# Antibody Fv mutants against a Streptomyces phosphopantetheine-binding protein

Target, the Streptomyces phosphopantetheine-binding protein: MNAIQDRVTTILTSKFGVKPEELQGDVVLADLRFDSLALLELALTFSEEFDIFVAHDELSIDHTVIDTVSLVEAKGVSA

Starting Fv, numbered sequentially along each chain: VH: QVQLVESGGGSVQPGRSLRLSCEASGFTFSESAMHWVRQPPGKGLEWVSSIFLKGKYKAYADSVKGRFTISRDNARNSLYLQMNSLRLEDTAFYYCAKGDLGDGFNIFGFAYWGQGTLVTVSS VL: QSVLTQPPSASGTPGQRVTISCSGSSSNIGLDGAYWYQQLPGTAPKLLIYRSTNRPSGVPDRFSGSRSGTSASLAISGLRSEDEADYYCAALDFSRFLAEVFGTGTKVTVL

All structures and binding outcomes here were predicted in silico, not measured.

## The heavy-chain loops and target L37 to E49

The first mutant combined VH F52K, I107Y and F108K. F52 had packed against target L44, T45 and E48, I107 had met target E41 with both packing and a backbone hydrogen bond, and F108 had covered target L37 and L40. By the model's reckoning, it was a far weaker binder than the starting template. No reliable pose emerged. Placing lysines against exposed leucines may have been costly.

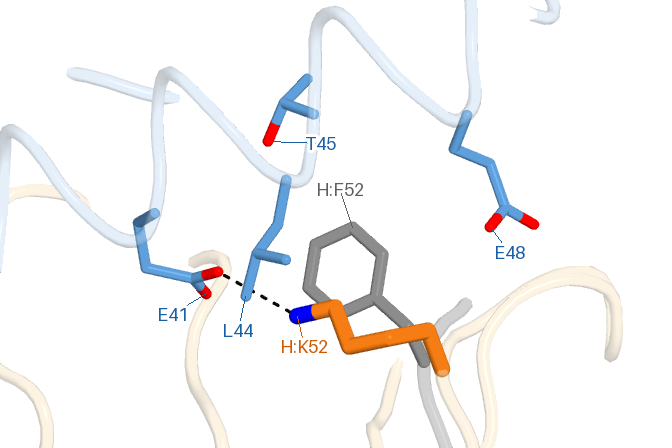
VH F52K beside target E41, L44, T45 and E48, with the old side chain gray, the new one orange and the target's residues blue. Here and below, any dashes link polar atoms that lie close in one sampled model; the description keeps to bonds found in a majority of the models.

Next came VH L53M and F105H with VL L98P. The L53 backbone had hydrogen-bonded to target E48, F105 had rested on target K15, F16 and E41, and L98 had grazed target L44. Predicted binding was less tight than the template's. The pose shifted: M53 moved to target D51, H105 hydrogen-bonded to E41 and lay against L44 and E48, and P98 had no lasting contact. The new arrangement apparently did not repay what was lost.

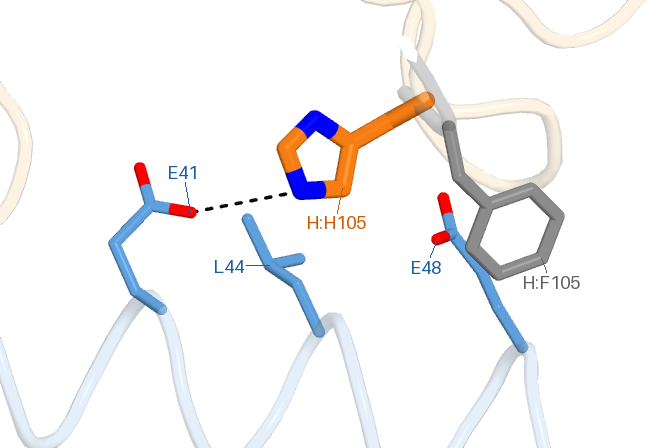
VH F105H near target E41, L44 and E48, with the old binder laid onto the new pose.

VH L53Q and K54R were paired with VL L92E. The L53 and K54 backbones had bonded to target E48, K54 also packing there and forming a salt bridge with target E49, while L92 had touched target L37. With these mutations, the complex was expected to be much less stable. The model settled on no pose. A carboxylate beside a leucine, on an already acidic surface, was one plausible liability.

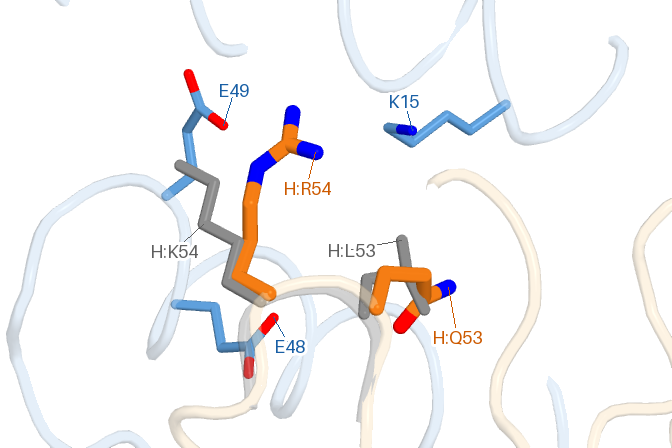
VH K54R and L53Q near target K15, E48 and E49, with the mutant laid onto the template's pose.

VH K54R returned with VH A33L and F105V. K54 had held target E48 and E49, A33 had made no regular contact, and F105 had lain on target K15, F16 and E41. The model rated this mutant far below the template. Its placement was too uncertain to read contacts, though crowding by leucine or loss of the aromatic ring could have contributed.

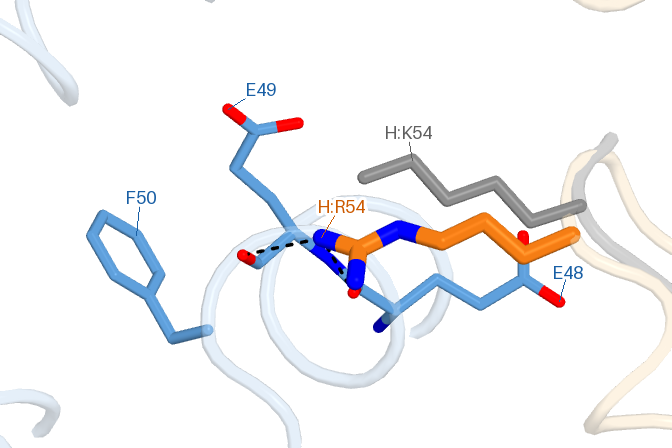
VH K54R beside target E48, E49 and F50.

VH D100G and F108S both changed CDR-H3. D100 had no persistent target contact, whereas F108 had packed on target L37 and L40. The computed binding was tighter, and this mutant became the template. Neither new residue engaged the target steadily, but VH I107 gained packing on L40 and L44, while VH L53 lost its bond to E48. Removing bulk may have let I107 settle onto the leucines, and removing a negative charge may have suited the acidic target.

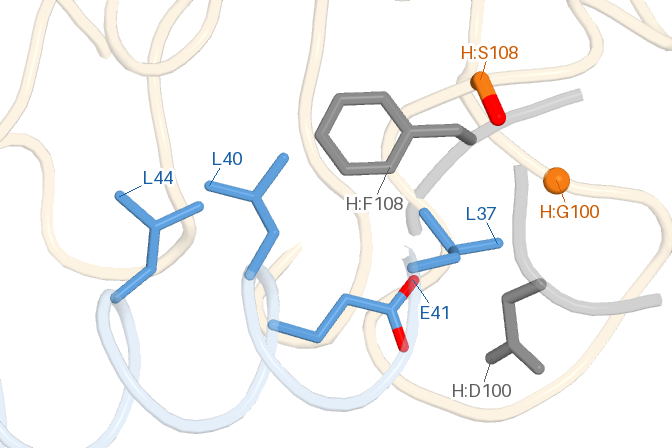
VH F108S and D100G near target L37, L40, E41 and L44.

To that template were added VH K54R, Y57Q and N106R. K54 had engaged target E48 and E49, Y57 had packed on target L44, S47 and E48 and bonded to the target I52 backbone, and N106 had only brushed target E41. The modelled complex was more stable, so all three were carried forward. R54 kept the lysine's contacts, Q57 kept the packing and bonded to E48 through its backbone, and R106 formed a salt bridge with E41. VH L53 also regained its E48 bond. Better pairing with the glutamates was the likely benefit.

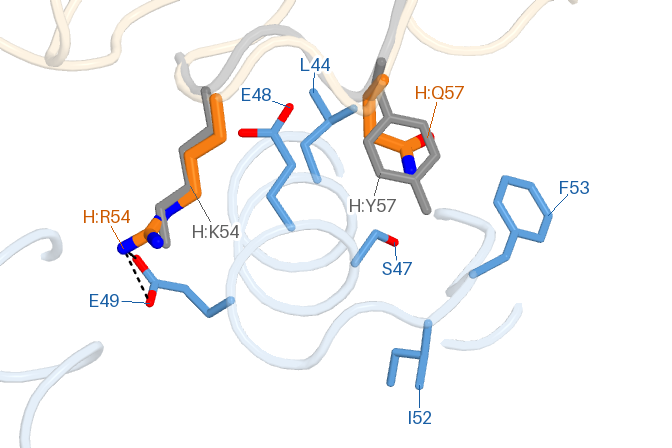
VH Y57Q and K54R among target L44, S47, E48, E49, I52 and F53.

VH L53P and G55L altered the CDR-H2 turn, where both old residues had made backbone hydrogen bonds to target E48. By the model's estimate, this was a much weaker binder than the template. It found no dependable pose. Proline lacks the amide hydrogen needed to donate such a bond, and leucine resists conformations open to glycine, so the turn was probably disrupted.

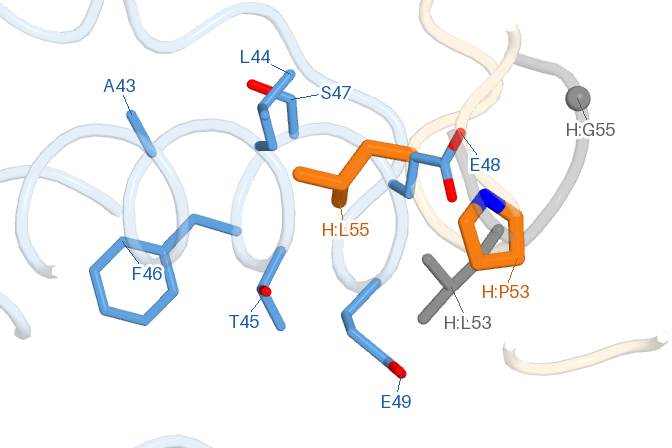
VH G55L and L53P near target A43 through E49, with the mutant laid onto the template's pose.

## The light-chain loops and their heavy-chain neighbors

VH F105L was combined with VL F94D. F105 had contacted target K15, F16 and E41, while F94 had packed on target S36 and L40 and bonded through its backbone to target H56. The pair left the Fv binding far less tightly in the prediction. L105 merely skimmed E41, D94 made no lasting contact, and VL L98 came off target L44. Neither replacement seemed able to cover the surface its ring had occupied.

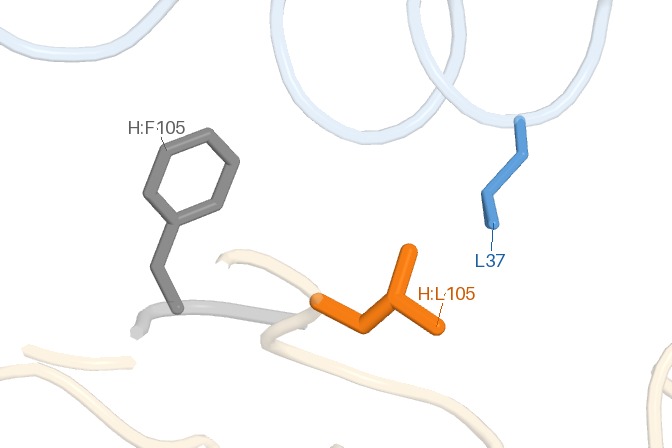
VH F105L near target L37, with the old binder laid onto the new pose.

VH F52I and VL F94M kept both sites hydrophobic. F52 had lain against target L44 and E48, and F94 against target S36 and L40, with its backbone bond to H56. The resulting complex was predicted to be much less stable. I52 retained the same partners and M94 touched L40 and H56, but the bond to H56 disappeared, as did those from VH L53 and G55 to E48. Ring shape may have mattered for positioning the nearby backbone.

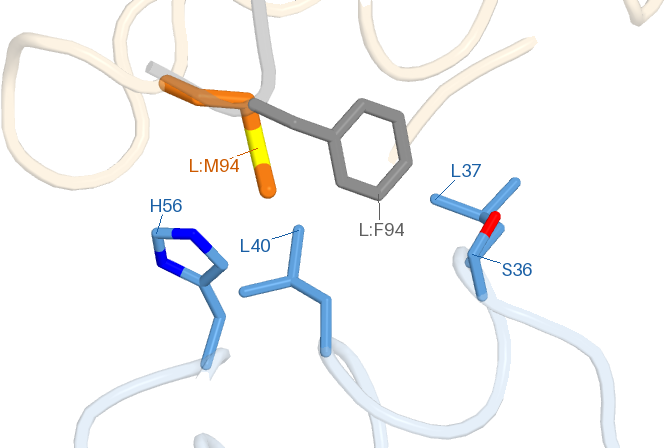
VL F94M beside target S36, L37, L40 and H56.

VH R54K, Q57Y and S108F restored three starting residues. R54 had engaged target E48 and E49, Q57 had packed on target L44, S47 and E48 with a backbone bond to E48, and S108 had grazed target L37. The model judged this a weaker binder than the template. K54 matched the arginine's contacts, but Y57 gave up L44 and the E48 bond, bonding instead to the target backbone at S47 and I52. F108 found no steady partner, and VL F94 lost its H56 bond. The rings at 57 and 108 were therefore likelier causes than the lysine.

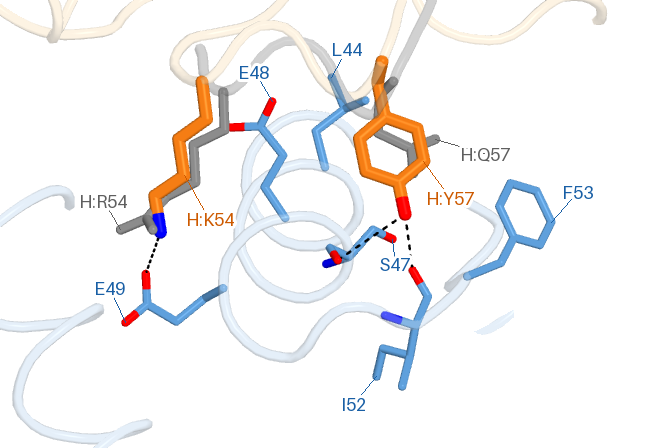
VH Q57Y and R54K among target L44, S47, E48, E49, I52 and F53.

VH S108A came with VL D32M and L92W. D32 had packed on target L37, S108 had brushed it, and L92 had lightly touched target L37 and L40. Binding was predicted to loosen. M32 reached target S36 as well as L37, but A108 and W92 made no regular contact. VH R106 lost its packing on E41, and VL F94 its bond to H56. The added bulk may have nudged neighboring loops out of place.

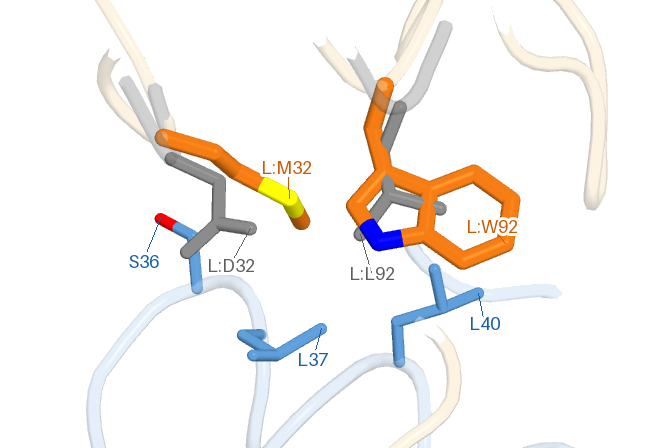
VL D32M and L92W near target S36, L37 and L40.

## Around target E41, E48 and H56

The next mutant carried VH R54K, R106S and S108G. R54 had held target E48 and E49, R106 had packed and formed a salt bridge with target E41, and S108 had just reached target L37. With these in place, the computed complex was more stable, and it became the template. K54 preserved its predecessor's contacts, S106 hydrogen-bonded to E41 through both backbone and side chain, and G108 stayed clear. VL L92 gained packing on target L40. Smaller residues perhaps allowed a closer fit, though no single mutation could be credited.

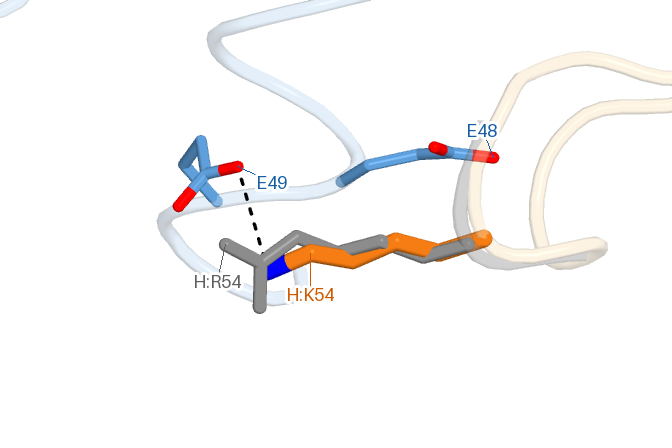
VH R54K beside target E48 and E49.

VH S106Y was tried with VL F94R. S106 had hydrogen-bonded to target E41, and F94 had covered target S36, L40 and H56, bonding to the histidine. The model made this a far weaker binder than the template. Y106 only packed on E41, while R94 kept L40 and bonded to the S36 backbone but left H56. VL D32 gained a bond to S36, yet packing fell away at target L40, S47 and F53 from other residues. Losing the attachments to E41 and H56 likely outweighed the new bonds.

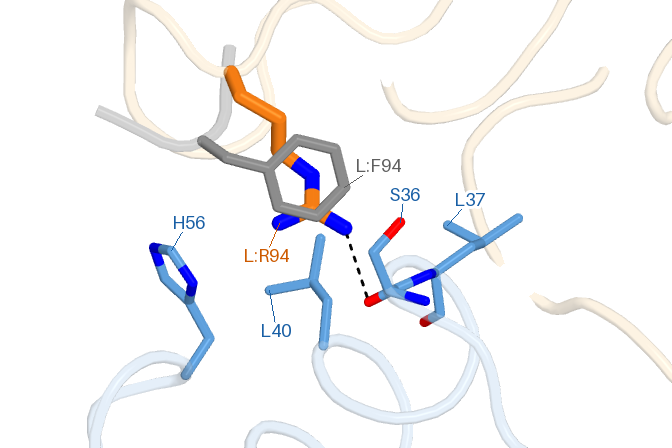
VL F94R beside target S36, L37, L40 and H56.

VH F52R, F105V and S106F all bordered target E41. F52 had packed on it and on target L44 and E48, F105 on it and on target L37 and A38, and S106 had hydrogen-bonded to it. Modelled binding became much less tight. R52 formed salt bridges with E41 and E48, but VH K54 and G55 lost their backbone bonds to E48. V105 disengaged, and F106 packed on target F16, L37 and E41 without hydrogen bonding. Charge pairing seemed a poor substitute for those bonds.

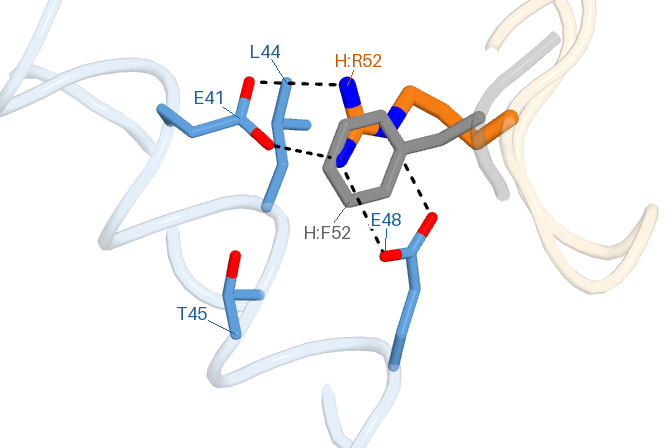
VH F52R among target E41, L44, T45 and E48.

VH F52Y was joined by VL F97E and L98G. F52 had contacted target E41, L44 and E48, F97 had spanned target L44, F53, A55 and H56, and L98 had rested on L44. The complex was expected to be far less stable. Y52 lost E41, E97 only skimmed A55 and H56, G98 had no steady contact, and VL L92 left target L40. Stripping hydrophobic cover from L44 and F53 probably did much of the damage.

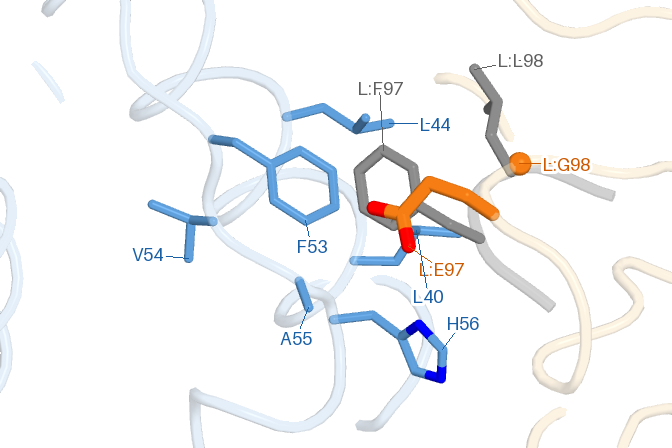
VL F97E and L98G near target L40, L44, F53, V54, A55 and H56.

VH F52N was tested with VL F94G and R96N. F52 had packed on target E41, L44 and E48, F94 had engaged target S36, L40 and H56, and R96 had grazed H56. In the model's view, the mutant bound far more weakly than the template. No trustworthy pose was found, plausibly because both chains had lost an aromatic support at once.

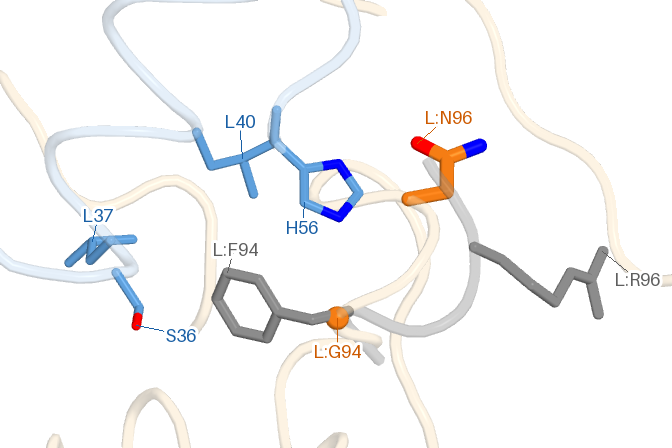
VL F94G and R96N near target S36, L37, L40 and H56, with the mutant laid onto the template's pose.

VH K54H, K56R and F105L were made together. Both lysines had packed on and backbone-bonded to target E48, with salt bridges from K54 to target E49 and K56 to target D51. F105 had covered target L37, A38 and E41. Predicted binding was much looser. H54 and R56 still held E48, but both salt bridges vanished, and L105 lay on target F16 and E41. VL F97 gained target A43, while VL L92 lost L40 and VL F94 its H56 bond. Weaker charge pairing and altered packing may both have contributed.

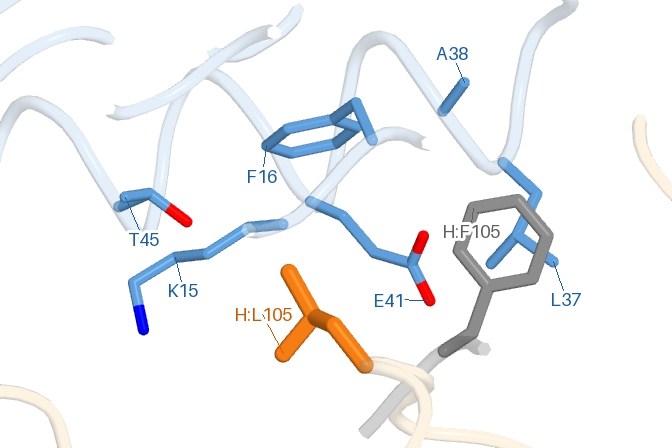
VH F105L among target K15, F16, L37, A38, E41 and T45.

## The resulting Fv and the target's preferences

The best design carried VH Y57Q, D100G, N106S and F108G, with VL unchanged. It was predicted to bind far better than the starting Fv, with a confidently modelled interface.

Its sequence: VH: QVQLVESGGGSVQPGRSLRLSCEASGFTFSESAMHWVRQPPGKGLEWVSSIFLKGKQKAYADSVKGRFTISRDNARNSLYLQMNSLRLEDTAFYYCAKGGLGDGFSIGGFAYWGQGTLVTVSS VL: QSVLTQPPSASGTPGQRVTISCSGSSSNIGLDGAYWYQQLPGTAPKLLIYRSTNRPSGVPDRFSGSRSGTSASLAISGLRSEDEADYYCAALDFSRFLAEVFGTGTKVTVL

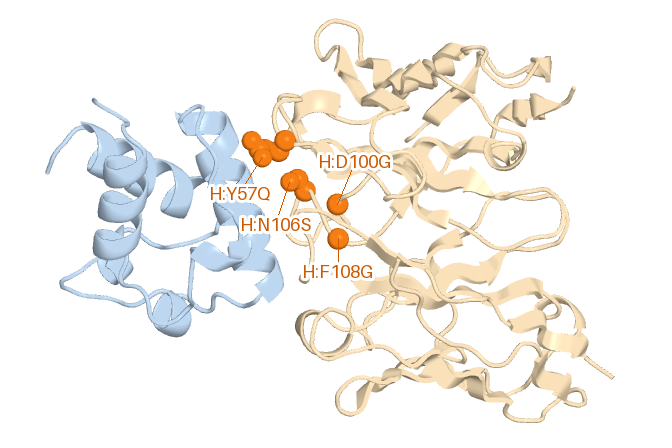
The whole final complex, with the target pale blue, the binder pale orange and side chains that differ from the start as orange spheres.

The predictions favored a binder that hydrogen-bonds to the target's glutamates and covers the adjoining leucines. Target E48 was held by the backbone of VH 53 to 57, with G55 in the turn and glutamine at 57. Lysine or arginine at VH 54 paired with target E49, VH K56 with target D51, and VL R51 with target D35. Target E41 was suited by serine or arginine at VH 106, alongside the VH I107 backbone.

Target L37, L40, L44, F53 and H56 were best covered by phenylalanines at VH 52, VH 105, VL 94 and VL 97, supported by VH I107, VL L92 and VL L98. Glycines at VH 100 and 108, neither in steady contact, completed the favored set.

Because mutations always came in groups, each preference remained an inference. The predictions argued against replacing those four phenylalanines, disturbing the CDR-H2 turn, putting a ring at VH 106, and placing acidic side chains on the hydrophobic patch.